Interviewer: A glutamate sitting among phenylalanines and leucines is the feature that stands out on this patch of 3-hydroxyacyl-[acyl-carrier-protein] dehydratase FabZ, an enzyme of bacterial fatty acid synthesis. Here are the two starting chains.
Target, FabZ: MINIPDFLSHSFPFLLVEKVISYKKNKYLYASKKIVNNDFFLNIHYPERPIFPGSIILEIIAQSSGLLEFVSNGKLKKNEIYYLYKVNTLNFRSPIIVNNILVIKVFVNRSRNNITKFKGYITVEQKIVCNFYISCVRKFIN
Starting binder: DDNDAQMNLFLLYAARVIAFLMKGNEAKAKEEFEELKKSVKKTIKKHPKDGEKFIKEIVKEVKKIIKKVSPEVAKKAEKLLKELQALLQ

Here is the predicted structure of the unmutated complex.
Amino acid sequence: MINIPDFLSHSFPFLLVEKVISYKKNKYLYASKKIVNNDFFLNIHYPERPIFPGSIILEIIAQSSGLLEFVSNGKLKKNEIYYLYKVNTLNFRSPIIVNNILVIKVFVNRSRNNITKFKGYITVEQKIVCNFYISCVRKFIN
Amino acid sequence: DDNDAQMNLFLLYAARVIAFLMKGNEAKAKEEFEELKKSVKKTIKKHPKDGEKFIKEIVKEVKKIIKKVSPEVAKKAEKLLKELQALLQ
């Protein structure tokens, strides 16, 4: 059972991912998030928009990928950062709107040194609404 | 589109910087801002026209966000926006 705040609070200012459905270390993680109007992060960006912005969806992806990284290779230490280095693909097939329940399915594609490439997709009602391919970095700070 | 993906990434970092400022975590906000600045600098070197476009969009979106934050956070965010704009000169 994954305690999401325990893994993510150091790296992310606000937690968007709500539940880990399943995972396998160094392979995959399935997470969920219900899109609601009163999400603090959404209220900062787009409080009156019915369509969820791509940058917020990308943050949900980054948190899901971060969870997979941290359950696989350990929690982020105080002198470490974890960040989204590159977005190779972010393709939206359908708009994401309030009340949608997102299932984020993240897979490790390749891991070398301190860089991990994740691929995956997001479903709403079992239909793919987004596919992604991203590169993330885990490194120490002086 | 590669430019759309890059724009979403820059906006994500800009939003994170402000969110860390709102939590009073200036150290994390600075760390995230330095990474944003490095990435924008790289874009300006490779594609100056794209870099200018990205900075303009970041400024536009951040100004919308800071209307809804405390005056203290808004002041800090404005200072960071000026640093980002200075990269064009």
């Amino acid at each position: 059972m994954i305690n999401i705040p325990d893994f993510l609070s150091h790296s992310f200012p606000f937690l968007l991912v709500e539940k880990v459905i399943s995972y396998k270390k160094n392979k995959y993680l399935y997470a969920s998030k219900k899109i609601v109007n009163n999400d603090f992060f959404l209220n900062i960006h787009y409080p009156e928009r019915p369509i969820f912005p791509g940058s917020i969806i990308l943050e949900i992806i980054a948190q899901s990928s971060g969870l997979l990284e941290f359950v696989s290779n350990g929690k982020l230490k105080k002198n470490e950062i974890y960040y989204l280095y590159k977005v190779n693909t972010l393709n939206f097939r359908s708009p994401i709107i309030v009340n949608n329940i997102l299932v984020i399915k993240v897979f490790v594609n390749r891991s070398r040194n301190n860089i991990t490439k994740f691929k995956g997709y997001i479903t709403v009602e079992q239909k793919i609404v987004c596919n992604f391919y991203i590169s993330c970095v885990r490194k120490f700070i002086n | 589109d590669d430019n759309d993906a890059q724009m979403n990434l820059f906006l994500l970092y800009a939003a994170r910087v402000i969110a860390f400022l709102m939590k009073g975590n200036e150290a994390k906000a600075k760390e995230e801002f330095e990474e944003l600045k490095k990435s924008v600098k790289k874009t300006i070197k490779k594609h100056p026209k794209d870099g200018e476009k990205f900075i303009k969009e970041i400024v536009k979106e951040v100004k919308k966000i800071i209307k809804k934050v405390s005056p203290e956070v808004a002041k800090k965010a404005e200072k960071l926006l000026k640093e980002l704009q200075a990269l064009l000169q």
What meets that glutamate?

Designer: It is the target's Glu59, and the binder's Arg16 forms a salt bridge with it. Around that pair, the binder's first helix lies over target Phe12, Pro13, Leu58, Leu84 and Val87, while its second helix faces Tyr83 and Lys139. Every structure and every binding outcome discussed here is computed, not measured in an experiment.

Interviewer: The first step is F20L, on the binder's first helix. What does it do?

Designer: It ranks far worse, so the template stays as it is. Phe20 lies against target Phe12 and Pro13. With Leu20, the modelled complex no longer settles into a dependable arrangement. A likely reason is that leucine lacks the flat aromatic ring that suits this phenylalanine and proline.

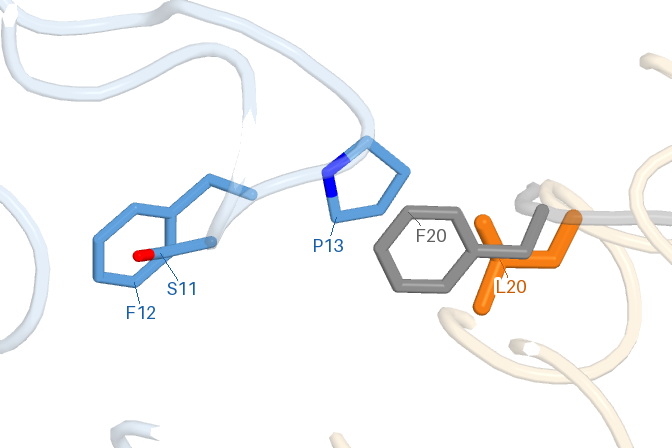
Close-up of F20L, with the old side chain in gray, the new one in orange and the target's Ser11, Phe12 and Pro13 in blue. Throughout, dashed lines are the polar contacts of just the one model drawn; the discussion ignores those that don't recur across predictions.

Interviewer: Next is K28H, on the second helix.

Designer: This mutation ranks better and becomes the template. Lys28 only grazes target His10, Glu80 and Ile81, whereas His28 rests against His10 and Ile81. The binder also shifts: its Glu31 gains a salt bridge with target Lys139, and its Ala5 leaves Val87. Histidine's ring may suit this mixed surface better than a long, flexible lysine, though the shift could matter as much.

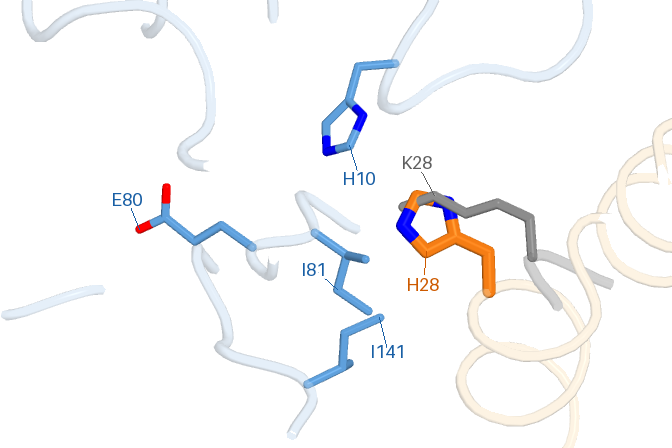
Close-up of K28H beside the target's His10, Glu80, Ile81 and Ile141.

Interviewer: Now R16M, which replaces the arginine facing Glu59.

Designer: Computed binding goes down by a large margin, and the template is kept. Arg16 touches target Phe12 and Pro13 and pairs with Glu59. Met16 still touches Pro13 and Glu59 and adds Phe41, but it has no charge to offer. Losing the salt bridge probably outweighs the extra greasy contact, even though the shifted binder gains a few contacts elsewhere.

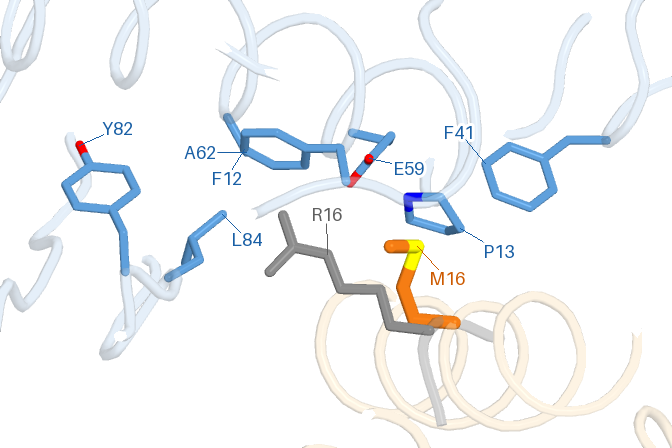
Close-up of R16M beside the target's Phe12, Pro13, Phe41, Glu59, Ala62, Tyr82 and Leu84.

Interviewer: What if R16M and F20L are made together?

Designer: The pair ranks far worse, and the template is unchanged. Before the step, Arg16 holds target Glu59 and Phe20 lies on Ser11 and Pro13. Afterwards neither new side chain has a dependable placement. Each mutation also ranks far worse alone, so the likeliest reading is that neither makes up for the other.

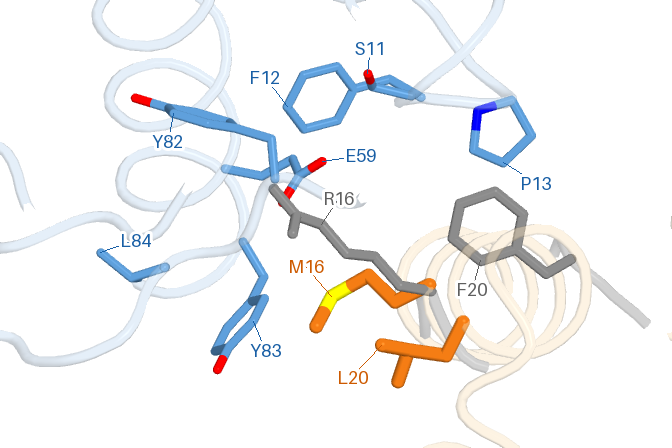
Close-up of R16M with F20L beside the target's Ser11, Phe12, Pro13, Glu59, Tyr82, Tyr83 and Leu84.

Interviewer: Then L9Y, near the start of the first helix.

Designer: It is expected to hurt, so the template stays. Leu9 nestles against target Leu58, Leu84 and Val87. Tyr9 keeps the last two, adds Tyr85, and hydrogen-bonds to the backbone of Leu84 and Tyr85, but loses Leu58. On paper that looks like a fair trade, and the contacts alone don't explain the drop; tyrosine's greater bulk may fit poorly.

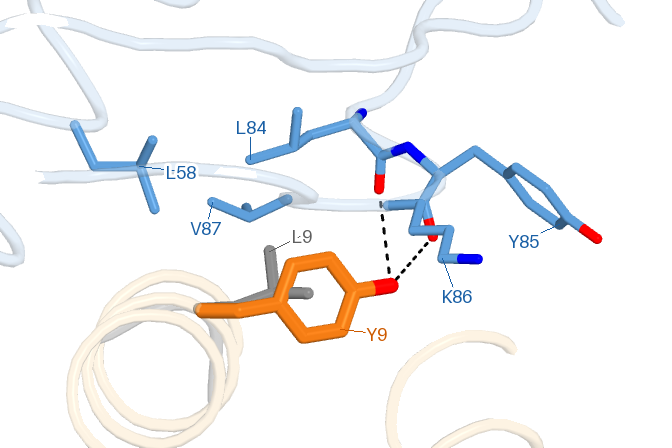
Close-up of L9Y beside the target's Leu58, Leu84, Tyr85, Lys86 and Val87.

Interviewer: And L9Q at the same position?

Designer: Also worse, with no change to the template. Gln9 hydrogen-bonds to the backbone of target Tyr85 and still touches Val87, but gives up Leu58 and Leu84. A polar side chain is probably a poor replacement for leucine on such a greasy surface.

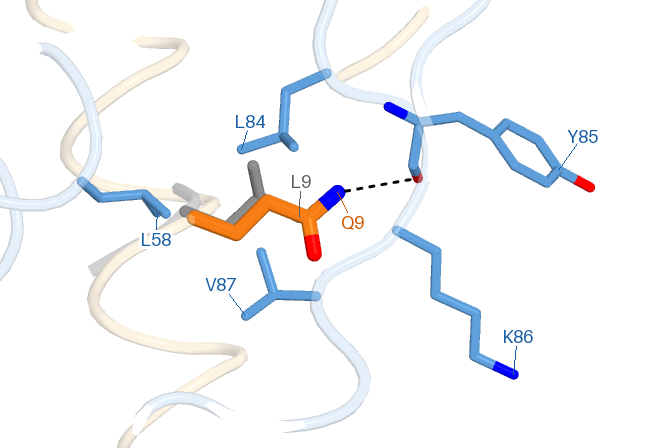
Close-up of L9Q beside the target's Leu58, Leu84, Tyr85, Lys86 and Val87.

Interviewer: A19G trims a side chain in the middle of the first helix. How does it fare?

Designer: It ranks better and is carried forward. Ala19 rests on target Pro13 and Phe14, and Gly19 hardly reaches them, so the gain isn't explained at the site itself. Elsewhere, the binder's Asn8 picks up Leu90, and its Ile65 and Lys68 pick up Ile44, while Ile65 drops Leu42. Perhaps the smaller residue lets the helix sit more comfortably.

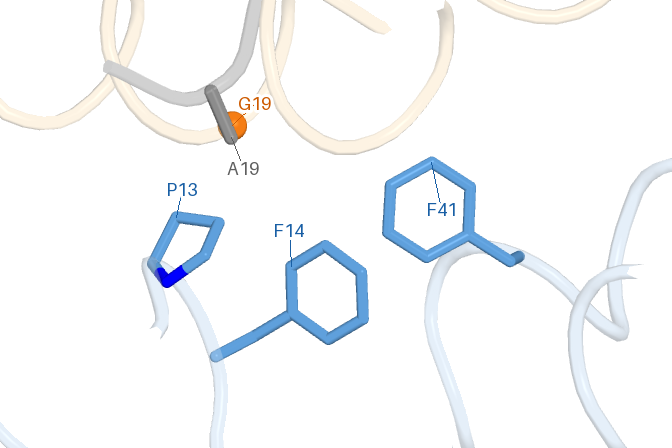
Close-up of A19G beside the target's Pro13, Phe14 and Phe41.

Interviewer: The next step joins L9K and K23H, both on the first helix.

Designer: Together they rank far worse, and the template holds. Lys9 hydrogen-bonds to the backbone of target Tyr85 and keeps Val87, but loses Leu58 and Leu84. His23 keeps Pro13 and adds a hydrogen bond to its backbone. A charge among greasy residues is the likelier culprit, but this step cannot separate the two.

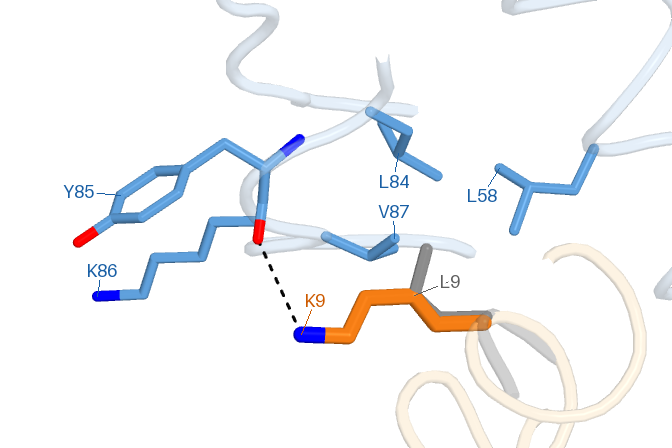
Close-up of L9K beside the target's Leu58, Leu84, Tyr85, Lys86 and Val87.

Interviewer: Next come L12A on the first helix and K68H on the third.

Designer: The combination ranks worse, so it is dropped. Leu12 fills space against target Leu58, Glu59 and Leu84; Ala12 only brushes Ser55, Leu58 and Glu59. His68 keeps the contacts Lys68 has, with Phe40 and Ile44. That makes alanine's small size the natural suspect, without proving it.

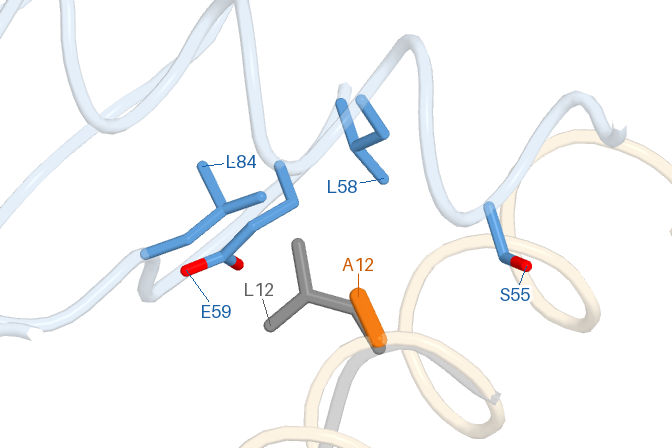
Close-up of L12A beside the target's Ser55, Leu58, Glu59 and Leu84.

Interviewer: K23P, toward the end of the first helix?

Designer: Computed binding goes down, and the template stays put. Lys23 lies on target Pro13, and Pro23 has no lasting contact with the target. Proline also tends to disturb a helix, which may add to the loss.

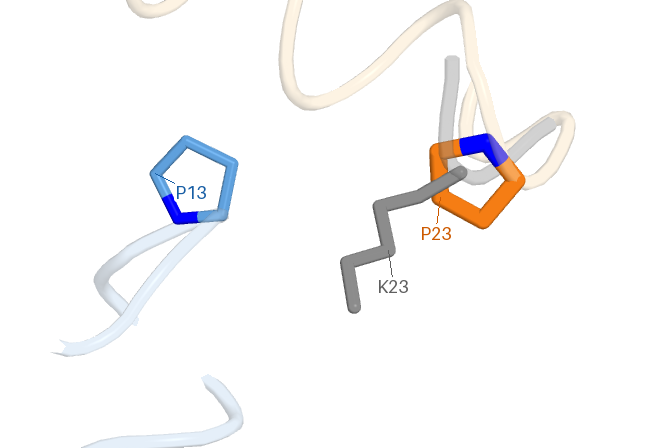
Close-up of K23P beside the target's Pro13.

Interviewer: Position 12 returns with L12V, alongside K64R on the third helix.

Designer: This step ranks better and gives a new template. Val12 touches target Ser55, Leu58 and Glu59, giving up Leu84. Arg64, like Lys64 before it, stays at the fringe, near Ile44 and His45. The binder's Leu9 also lets go of Leu58. Valine may be a compact greasy fit here, but the two mutations are never tested apart, so the credit is shared.

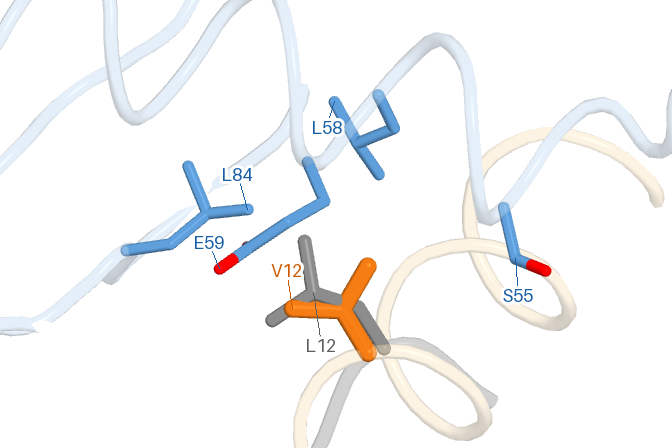
Close-up of L12V beside the target's Ser55, Leu58, Glu59 and Leu84.

Interviewer: Now L9Y again, this time with K23L.

Designer: The pair is expected to hurt badly, and it is set aside. Tyr9 keeps target Leu84 and Val87, adds Tyr85, and hydrogen-bonds to the backbone of Leu84. Leu23 still rests on Pro13 but loses the hydrogen bond Lys23 makes to the backbone of Ser9. That lost polar contact may add to the trouble at position 9, though the shares can't be split.

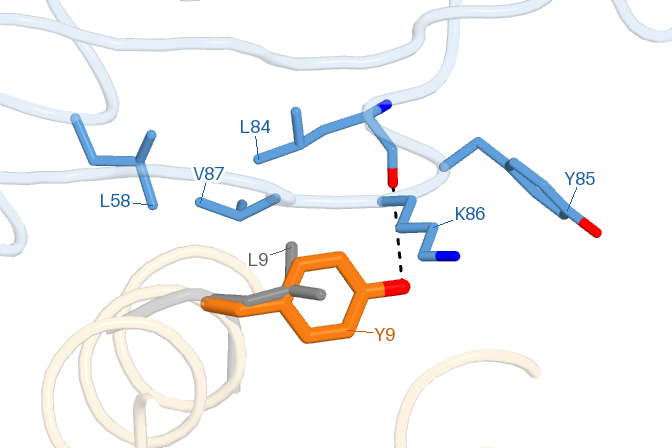
Close-up of L9Y beside the target's Leu58, Leu84, Tyr85, Lys86 and Val87.

Interviewer: N8D on the first helix and E32I on the second come as a pair. What happens?

Designer: They rank better, and both enter the template. Asp8 keeps Asn8's place on target Gly54 and Ser55, including the hydrogen bond to the backbone of Ser55, but loses Leu90. Glu32 scarcely meets Tyr83, while Ile32 lies against both Ile81 and Tyr83. A greasy side chain plausibly suits that spot better than a charged one. Arg16 also gains a hydrogen bond to the backbone of Tyr82, so neither mutation can claim the gain alone.

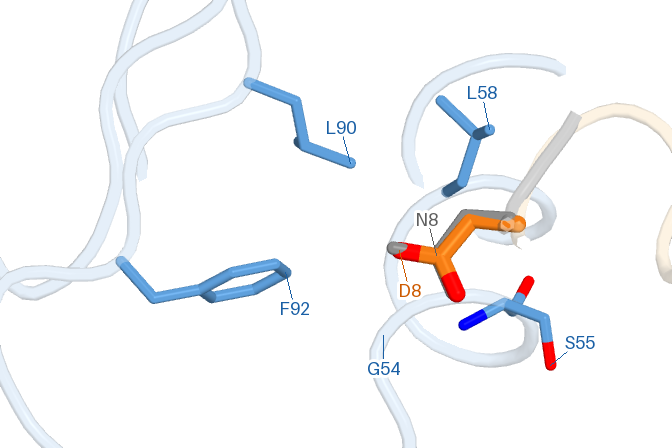
Close-up of N8D beside the target's Gly54, Ser55, Leu58, Leu90 and Phe92.

Interviewer: H47S is in the loop between the second and third helices.

Designer: It ranks about level, so the template is kept. Neither His47 nor Ser47 has a lasting contact with the target, which probably accounts for the flat result. The binder's Arg16 does regain target Pro13, with no visible benefit.

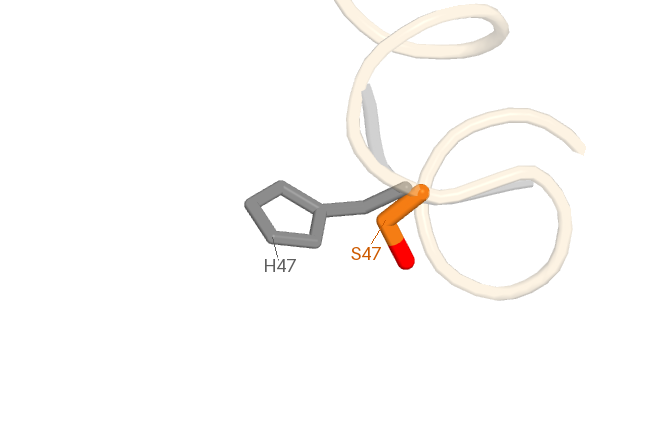
Close-up of H47S, with no target residue near enough to be drawn.

Interviewer: And E31Q, on the second helix?

Designer: Computed binding hardly moves, and the template remains. Glu31 touches target Ile81 and forms a salt bridge with Lys139; Gln31 keeps only Ile81. The lost charge pair may matter little because the binder's Glu35 also faces Lys139.

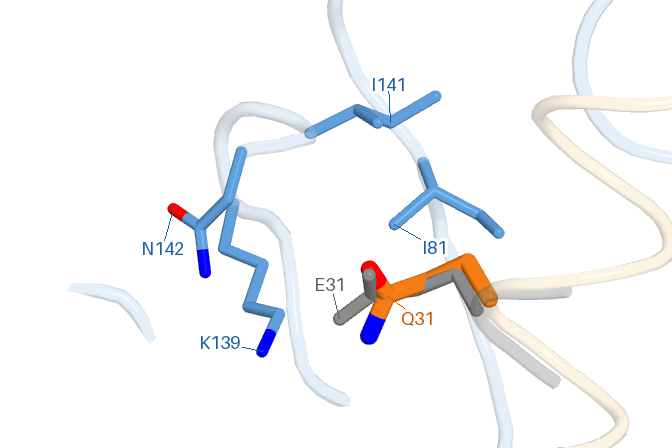
Close-up of E31Q beside the target's Ile81, Lys139, Ile141 and Asn142.

Interviewer: L9I swaps one greasy residue for another of the same size.

Designer: Even so, it ranks far worse and is not kept. Leu9 touches target Leu84 and Val87, while Ile9 keeps only Val87. The binder's Tyr13 loses Leu84 too, and several contacts rearrange. Since size and greasiness are matched, the side chain's shape is the likely issue.

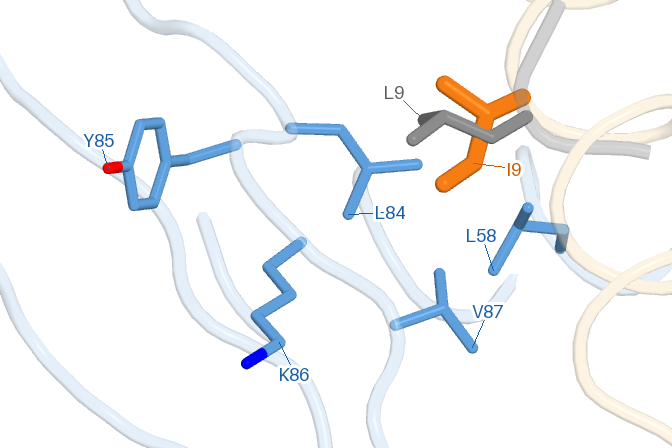
Close-up of L9I beside the target's Leu58, Leu84, Tyr85, Lys86 and Val87.

Interviewer: What about I18V, on the first helix?

Designer: No real change in rank, so the template stands. Neither Ile18 nor Val18 has a steady contact with the target, which fits a small trim having little effect.

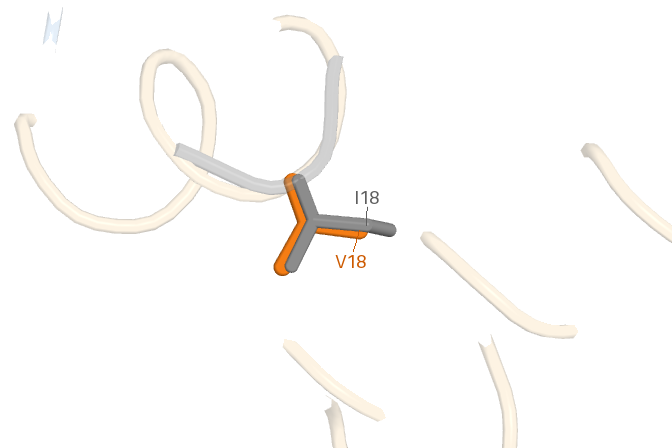
Close-up of I18V, with no target residue near enough to be drawn.

Interviewer: Which design comes out on top?

Designer: The template from the N8D and E32I step, which also carries K28H, A19G, L12V and K64R. It ranks far better than the start, with a confidently predicted interface.
Final binder: DDNDAQMDLFLVYAARVIGFLMKGNEAHAKEIFEELKKSVKKTIKKHPKDGEKFIKEIVKEVKRIIKKVSPEVAKKAEKLLKELQALLQ

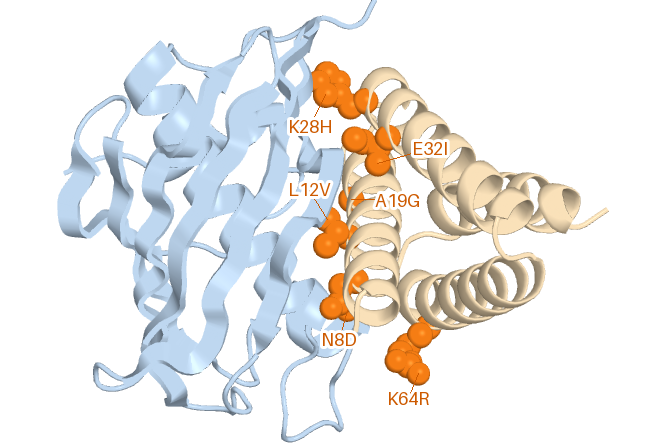
The whole final complex, with the target in pale blue, the binder in pale orange and the side chains that differ from the start as orange spheres.

Interviewer: So what does this target want from a binder?

Designer: The predictions favor a first helix that carries most of the interface. Position 16 appears to need a positive charge for target Glu59; methionine ranks far worse there. Position 20 favors an aromatic ring over Ser11 and Pro13, since leucine does badly alone and in company. Position 9 favors leucine itself against Leu84 and Val87: tyrosine, glutamine and isoleucine all rank worse, and so does the step containing lysine. New hydrogen bonds there don't rescue it.

Position 12 seems to favor a mid-sized greasy residue near Leu58, with valine in a better-ranked step and alanine in a worse one, though both have partners. Glycine is favored at 19, close to Pro13 and Phe14. At 23, keep lysine on Pro13 and avoid proline; histidine and leucine appear only in losing pairs. At 8, a small polar residue that hydrogen-bonds to the backbone of Ser55 looks reasonable, with aspartate's own share unproven.

On the second helix, histidine at 28 is favored beside Glu80, Ile81 and Ile141. Isoleucine at 32 looks good against Ile81 and Tyr83, again without isolated proof. Glutamate at 35 pairs with Lys139 but is never tested, and at 31 the charge seems optional. Positions 18 and 47, away from the target, offer little to gain from the changes tried.